Interviewer: What is the target?

Designer: Immunity protein 53 from an unclassified Pelosinus, or possibly one domain of it. The site combines a helix, its neighbouring loops and both ends of the chain.

Interviewer: The target sequence is: MNVIKLLEEWYISNCEGDWEHDWNVKIQSVDMLGWLISINLVDTRVDGKEFPVYKVERSVDDWVHCKVENSIFNGSGGAGNLEEILIVFITWLVKVDKNFRKKK

The starting binder, a nanobody, is: DVQLVESGGGLVQAGGSLGLSCAASGTISRFNIMGWYRQAPGKQREMVATSSYGGQTFYADSAKGRFTISRDNAKNTVYLQMNSLKPEDTAVYYCNYEKIYDDASVEDYWGQGTQVTVSS

Predicted complex (target, then binder):
């Protein structure tokens, strides 16, 4: 799964010609060797869709926590978990965004 | 292709419990969503509970608090523990495997279904 390309495709598909300042994706590294991802869902096709809190702790260095609050997706994880945070988001999109979900 | 083997089901009195399991074999993708749907006589098939490969779970409102989905990725198996069963839960329960491809396209596979009957 190419999560970066799929994130790009989803972002573009939600903009419908007015994609400028209202749809933000922020990916940050943090001093404690981890990642923070925030994705603004306001006015996207998935705004208001249920996001069951995802919390996995495999070790002190290997963990992922994802939730949606106030129409913002917030993902965090250990240094090696950037891709997993994005996989959680994209898999959720496949589940709840019928226009993103393609029939094979 | 993916093959699904369901087990569990049967007849139980209201208030009782049943466990369902579904093992997937064949061309297993790392990225999938497994779960159960049900269809009662005269009704459309509806989602009951699903779990992504990583364990994010969804429940229908009718299942919340009574049913628990879990999975064992080493066995490619998903389980549904159904507690506090009601006559309204009577249906054929179908295992579903959603195979997610690299382009986010999805292919659905379905089990044969197992009857769950809850007597009053």
């Amino acid at each position: 799964m190419n999560v970066i390309k799929l994130l790009e495709e989803w972002y573009i598909s939600n903009c419908e010609g007015d994609w400028e300042h209202d749809w933000n994706v922020k990916i940050q590294s943090v001093d404690m060797l981890g990642w923070l991802i925030s994705i603004n869902l306001v006015d996207t096709r998935v705004d208001g869709k249920e996001f069951p809190v995802y919390k996995v702790e495999r070790s002190v260095d290997d963990w992922v926590h994802c939730k949606v609050e106030n129409s913002i997706f917030n993902g965090s994880g250990g240094a090696g978990n950037l891709e997993e945070i994005l996989i959680v988001f994209i898999t959720w999109l496949v589940k709840v965004d019928k226009n993103f979900r393609k029939k094979k | 292709d993916v093959q699904l083997v369901e087990s569990g089901g049967g007849l139980v009195q209201a208030g009782g419990s049943l466990g369902l399991s579904c093992a997937a074999s064949g061309t297993i993708s790392r990225f999938n969503i497994m779960g159960w749907y049900r269809q009662a006589p005269g009704k459309q098939r509806e989602m009951v509970a699903t779990s992504s490969y990583g364990g994010q779970t969804f429940y229908a409102d009718s299942a919340k608090g009574r049913f628990t989905i879990s999975r064992d990725n080493a066995k490619n198996t998903v389980y549904l523990q159904m507690n506090s069963l009601k006559p309204e839960d009577t249906a054929v329960y179908y295992c579903n495997y959603e195979k997610i491809y690299d382009d986010a396209s999805v292919e659905d596979y379905w089990g044969q279904g197992t009857q769950v009957t809850v007597s009053s």

How should I read the results?

Designer: The structures are modelled, so every effect on binding is a prediction rather than a measurement. Numbering runs sequentially along each chain, without an antibody scheme. Substitutions are always in the binder, and the residues they contact are the target's.

Interviewer: The first trial is F58M. F58, in CDR2, packs against the target's P52, W92, K95 and V96. Is complex formation favoured or disfavoured?

Designer: Strongly disfavoured, by prediction. Methionine keeps P52 and K95 but loses W92 and V96. A thin, flexible chain probably covers this patch less well than a ring.

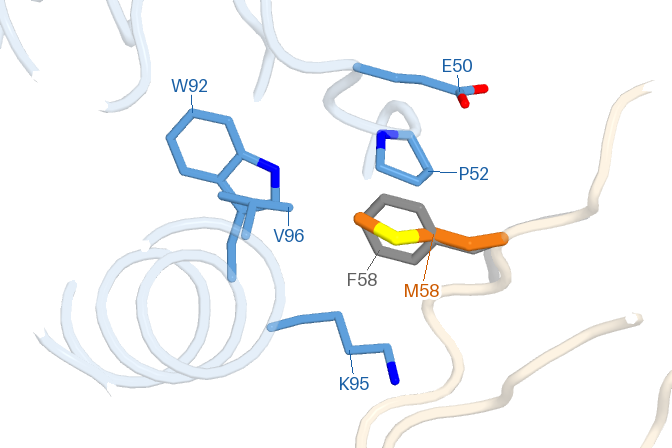
F58M beside target E50, P52, W92, K95 and V96, with the old side chain gray, the new one orange and target residues blue. These views use one predicted model apiece and draw its polar contacts as dashes; a bond that most other predictions lack is treated as absent in the text.

Interviewer: Back on the starting design, would T57R with I100Y hurt the grip? T57 grazes P52, and I100, in CDR3, rests on M1 and V94.

Designer: Yes, predicted binding weakens. Arginine still only grazes P52. Tyrosine adds T91, but binder G54 loses its backbone hydrogen bond to Y54, and binder I33 leaves K95. The extra bulk may disturb neighbouring loops.

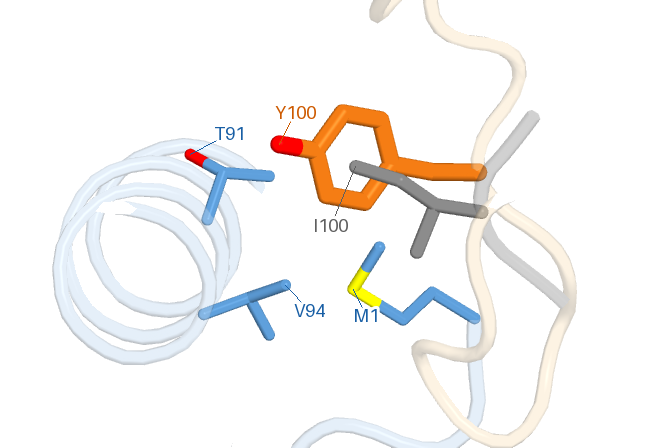
I100Y with target M1, T91 and V94.

Interviewer: Would ordering T50I, G54K, F58S and D102G together give me a better binder? T50 brushes K95, G54 bonds to Y54, F58 covers its patch, and D102 hydrogen-bonds to the M1 backbone.

Designer: No, a much worse one is predicted, with no reliable pose. Losing the ring at 58 is a plausible cause, though any of the four could contribute.

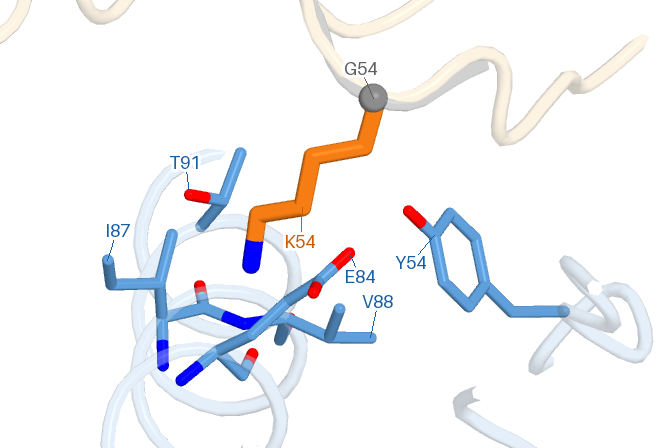
G54K laid onto the earlier design's pose, near target Y54, E84, I87, V88 and T91.

Interviewer: S105 lies against the target's K102 and K104. Does S105Q favour complex formation?

Designer: It is computed to disfavour it heavily. Glutamine keeps only K104, and binder F58 slips off V96. A short side chain may fit better where CDR3 runs alongside the target's tail.

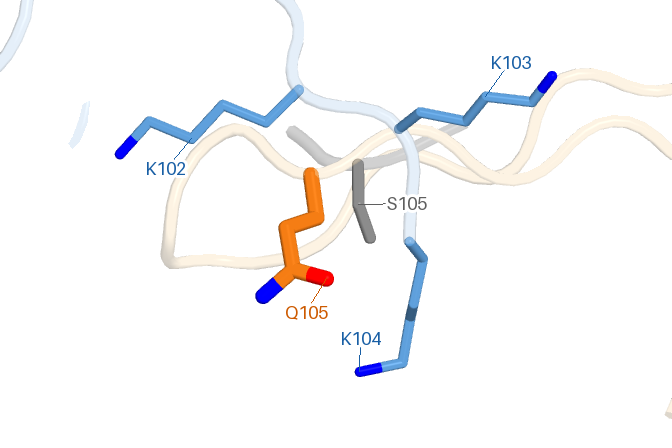
S105Q with target K102, K103 and K104.

Interviewer: Would Q56R with F58W hurt the grip? Q56 touches F51 and P52 and hydrogen-bonds to the P52 backbone, while F58 sits on P52, W92, K95 and V96.

Designer: Yes, severely, in the prediction. No dependable pose emerges, so there are no contacts to tell the two substitutions apart.

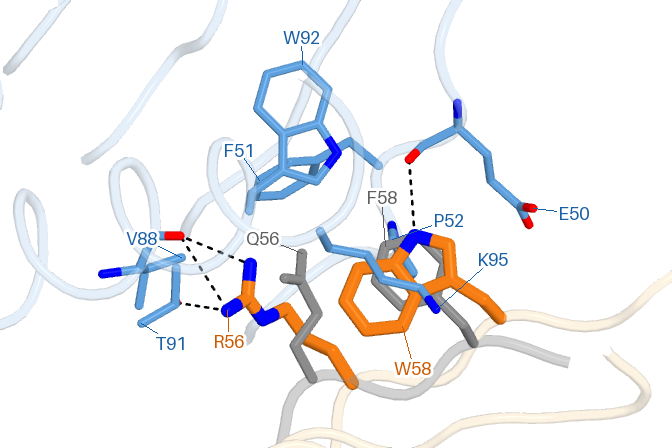
Q56R and F58W near target E50, F51, P52, W92 and K95.

Interviewer: Would F31V, F58W, A104G and E107D make a better binder? F31, in CDR1, packs on M1 and I87, F58 on the same patch, and A104 on L6 and F100. E107 grazes K104.

Designer: Yes, a better one is predicted, and all four carry forward. Tryptophan gives up W92 and V96 but keeps P52 and K95 and hydrogen-bonds to the E50 backbone, which phenylalanine cannot do. Valine touches M1 and T91, glycine makes only light contact, and aspartate settles against K104. No single substitution can claim the gain, but tolerating W58 here casts suspicion on Q56R in the previous trial.

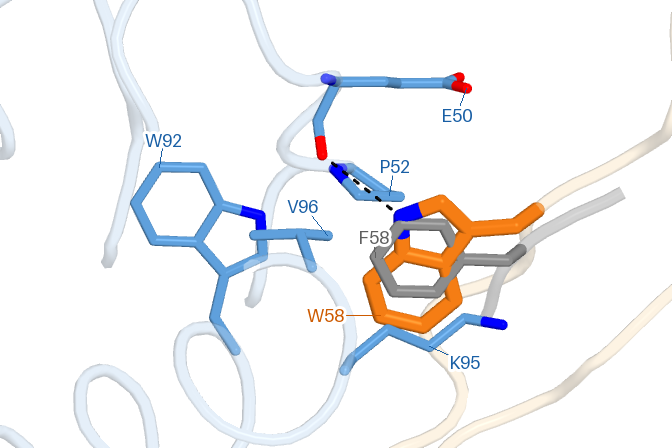
F58W with target E50, P52, W92, K95 and V96.

Interviewer: On that design, is complex formation favoured by Y53F, G104A, V106I and D108Y? Y53 touches T91, G104 skims L6, V94 and K102, and V106 pairs its backbone with K102 and K104. D108 forms a salt bridge with the target's R101.

Designer: It is strongly disfavoured in the model. Phenylalanine shifts to I87, alanine reaches F100, and isoleucine preserves the pairing. Tyrosine reduces the salt bridge to a hydrogen bond, and binder W58 loses E50. Those two losses may outweigh the added packing.

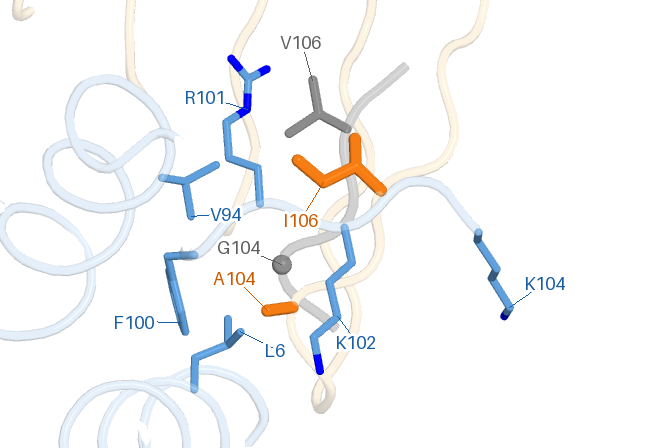
V106I and G104A with target L6, V94, F100, R101, K102 and K104.

Interviewer: Would R30S with I33L hurt the grip? In CDR1, R30 brushes E83 and I87, and I33 packs on T91 and K95.

Designer: No, it should improve predicted binding, and both are kept. Serine makes no lasting contact, while leucine holds the same partners as isoleucine. Binder V31 gains I87, so the loop may sit more comfortably on the helix.

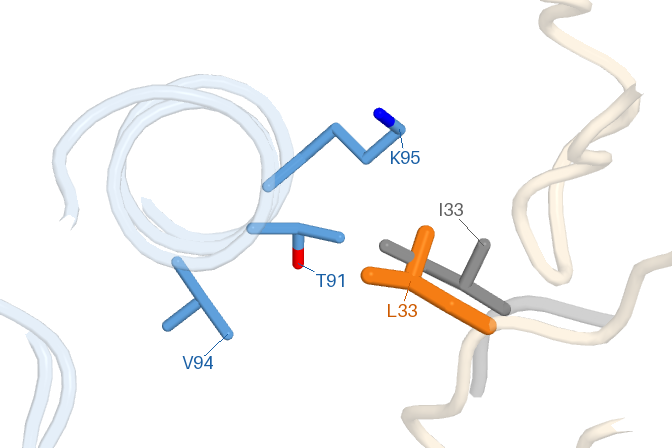
I33L with target T91, V94 and K95.

Interviewer: Would adding L33I, Q56L, W58F and D107E give me a better binder? L33 touches T91 and K95, Q56 and W58 bond to the P52 and E50 backbones, and D107 rests on K104.

Designer: No, a far worse one is expected. I33, L56 and F58 make broad nonpolar contacts, but both hydrogen bonds disappear. E107 loses K104, and binder D102 releases M1 and N2. Extra greasy contact apparently cannot replace these polar attachments.

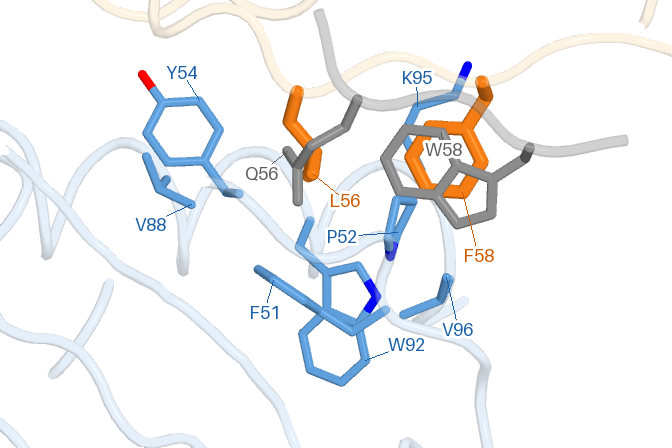
Q56L and W58F with target F51, P52, Y54, W92, K95 and V96.

Interviewer: In the best design so far, Y53 packs on the target's I87 and T91. Is complex formation favoured by Y53W?

Designer: Favoured, the prediction says, and it carries forward. Tryptophan keeps both contacts, adds V88 and hydrogen-bonds to T91. Its larger ring seems to suit a helix face that is mostly nonpolar but offers a hydroxyl.

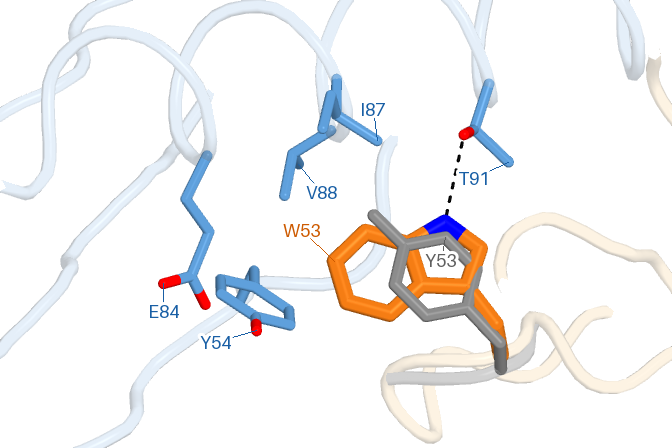
Y53W with target Y54, E84, I87, V88 and T91.

Interviewer: Would W58F alone now hurt the grip? W58 packs on E50, P52 and K95 and bonds to the E50 backbone.

Designer: Yes, predicted binding drops sharply. Phenylalanine touches P52, W92 and K95 but loses E50, and binder W53 loses its bond to T91. New salt bridges elsewhere do not compensate. This isolates tryptophan's value at 58, probably a combination of size and its hydrogen-bonding ring nitrogen.

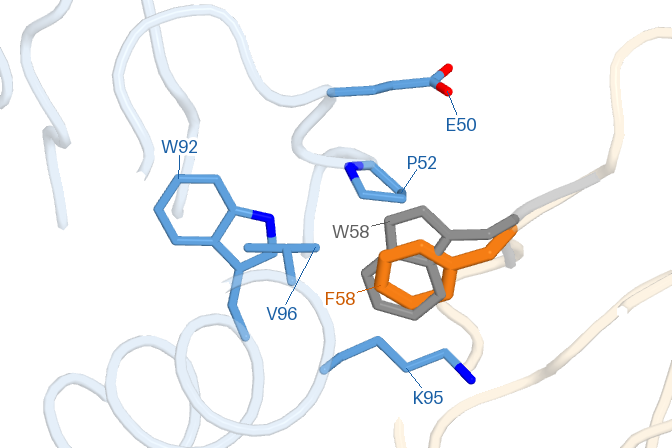
W58F with target E50, P52, W92, K95 and V96.

Interviewer: Would Q56M, Y101F, V106M and D107T be a better order? Q56 bonds to P52, V106 packs on the target's R101, and binder Y101 and D107 lean on K104.

Designer: No, the predicted binder is much worse. M56 spreads across more surface but forfeits the hydrogen bond. F101 keeps K104, T107 hardly reaches it, and M106 leaves R101, which also loses its salt bridge with binder D108. Again, trading polar contacts for packing may be the cost.

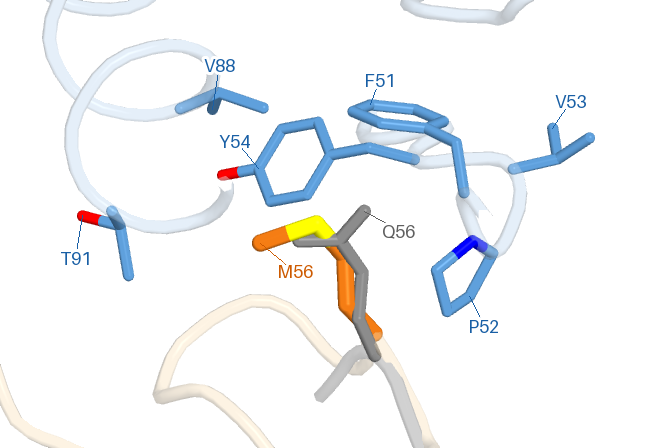
Q56M with target F51, P52, V53, Y54, V88 and T91.

Interviewer: G104 only skims the target's L6, V94 and K102. Does G104P favour complex formation?

Designer: It is predicted to disfavour it greatly. Proline packs on L6 and F100, yet binder V31 loses M1 and I87, and binder L33 loses T91. A rigid backbone here may change how the whole nanobody sits.

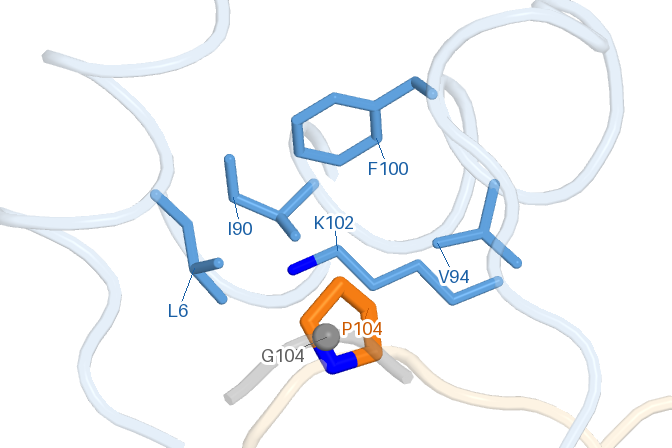
G104P with target L6, I90, V94, F100 and K102.

Interviewer: L33 lies on T91 and K95. Would L33H hurt the grip?

Designer: Yes, modelled binding weakens. Histidine retains only K95, and binder W53 switches its hydrogen bond from T91 to Y54. A polar ring probably fits this stretch of helix less well than a branched hydrocarbon.

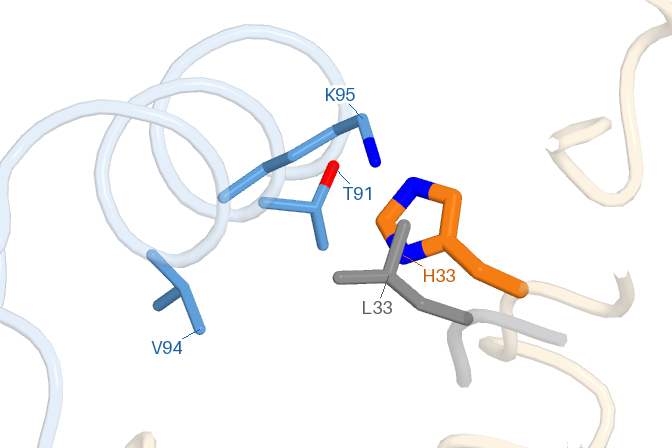
L33H with target T91, V94 and K95.

Interviewer: Would Y101S with D103N give me a better binder? Y101 packs on the target's K104, and the D103 backbone bonds to K102.

Designer: No, a worse one, by prediction. Asparagine preserves that bond, but serine loses K104 and only brushes M1. The missing ring could be responsible, as could removing a negative charge near the basic tail.

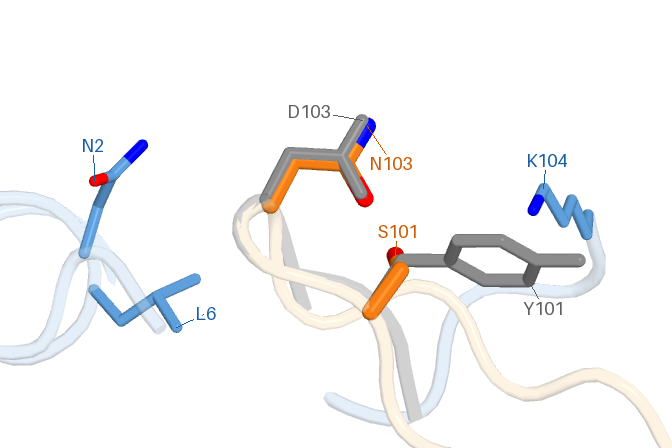
D103N and Y101S with target N2, L6 and K104.

Interviewer: Is complex formation favoured by I100L, D103N, V106I and D108P? I100 touches V94, D103 and V106 bond through their backbones to the tail, and D108 pairs with the target's R101.

Designer: Strongly disfavoured, as computed. Leucine adds M1 and T91, but positions 103 and 106 lose their bonds to K102, and proline abandons the salt bridge. CDR3 appears to hold the tail less securely.

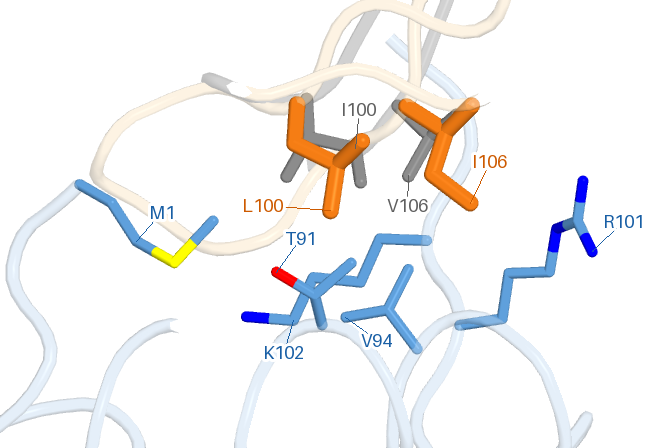
V106I and I100L with target M1, T91, V94, R101 and K102.

Interviewer: Would E98D, D103K, V106I and D107M hurt the grip? E98 forms another salt bridge with the target's R101, D103 and V106 bond to the tail, and D107 touches K104.

Designer: Yes, a large loss is predicted. The shorter aspartate misses R101, K103 and M107 in the binder find no stable partner, and isoleucine keeps R101 without the backbone bonds. Making CDR3 less acidic probably suits this lysine-rich segment poorly.

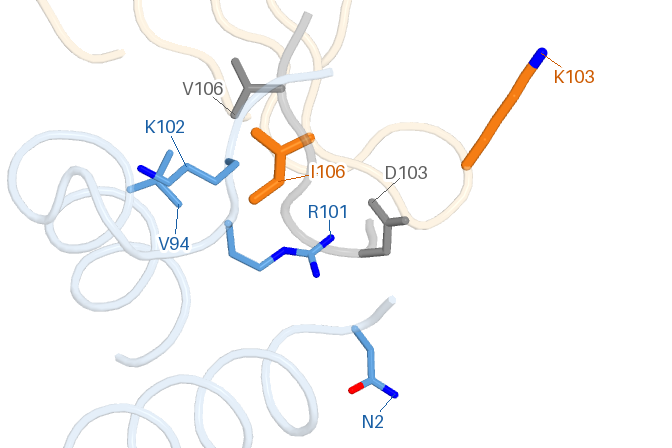
V106I and D103K with target N2, V94, R101 and K102.

Interviewer: Would ordering W58E give me a better binder? W58 still contacts E50, P52 and K95.

Designer: No, a far worse one is predicted, without a credible pose. Glutamate removes the ring and may put a negative charge close to the target's E50.

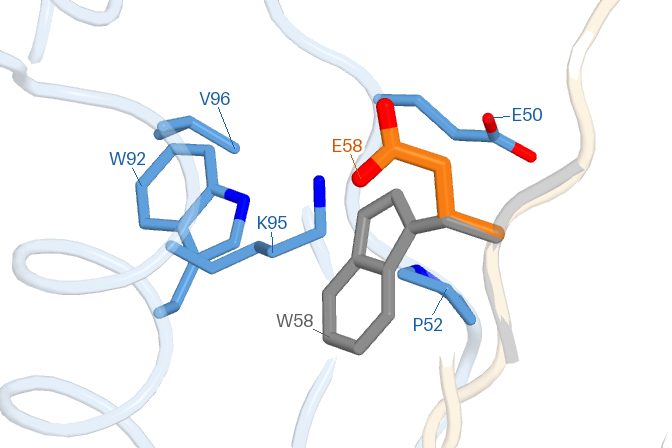
W58E laid onto the earlier design's pose, near target E50, P52, W92, K95 and V96.

Interviewer: And is complex formation favoured by W58I, replacing that same tryptophan?

Designer: It is heavily disfavoured in the model. The pose shifts, leaving isoleucine on P52 and T91, away from E50 and K95. Being hydrophobic does not seem sufficient here.

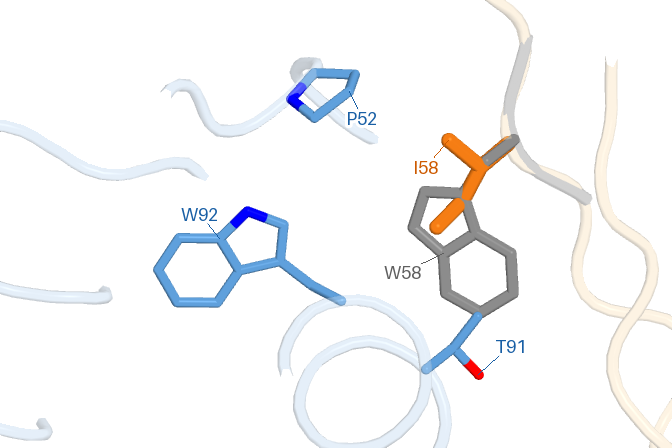
W58I with the old binder laid onto the new pose, near target P52, T91 and W92.

Interviewer: Which design is best overall?

Designer: The one carrying R30S, F31V, I33L, Y53W, F58W, A104G and E107D. Its predicted binding is far better than the start's, and its interface is modelled confidently.

Its sequence is: DVQLVESGGGLVQAGGSLGLSCAASGTISSVNLMGWYRQAPGKQREMVATSSWGGQTWYADSAKGRFTISRDNAKNTVYLQMNSLKPEDTAVYYCNYEKIYDDGSVDDYWGQGTQVTVSS

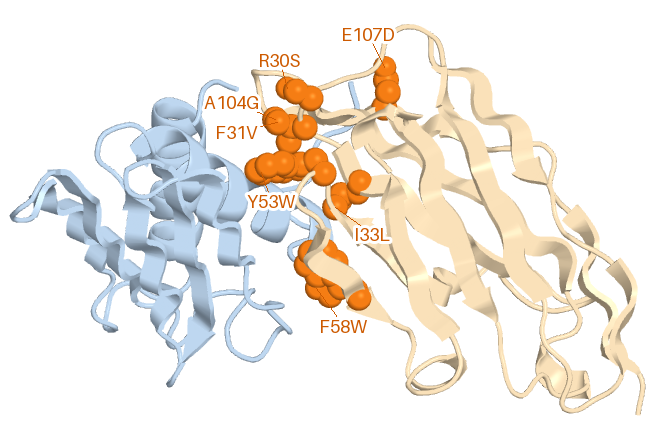
The final complex, with the target pale blue, the binder pale orange and side chains that differ from the start as orange spheres.

Interviewer: What does this target want from a binder?

Designer: The predictions favour tryptophan at binder position 53, against the target's I87, V88 and T91, and at 58, against E50, P52 and K95. Each supplies both packing and a hydrogen bond. Aliphatic V31, L33 and I100 cover the helix and M1, while Q56 bonds to the P52 backbone.

In CDR3, they favour acidic E98 and D108 facing the target's R101, D102 holding its first residues, and D103 and V106 bonding through their backbones to the tail, with Y101 and D107 against K104. Much of that evidence comes from combined substitutions, so individual contributions are less certain.

The predictions argue against smaller side chains at 58, histidine at 33, proline at 104, glutamine at 105, and giving up hydrogen bonds or salt bridges merely to gain nonpolar contact.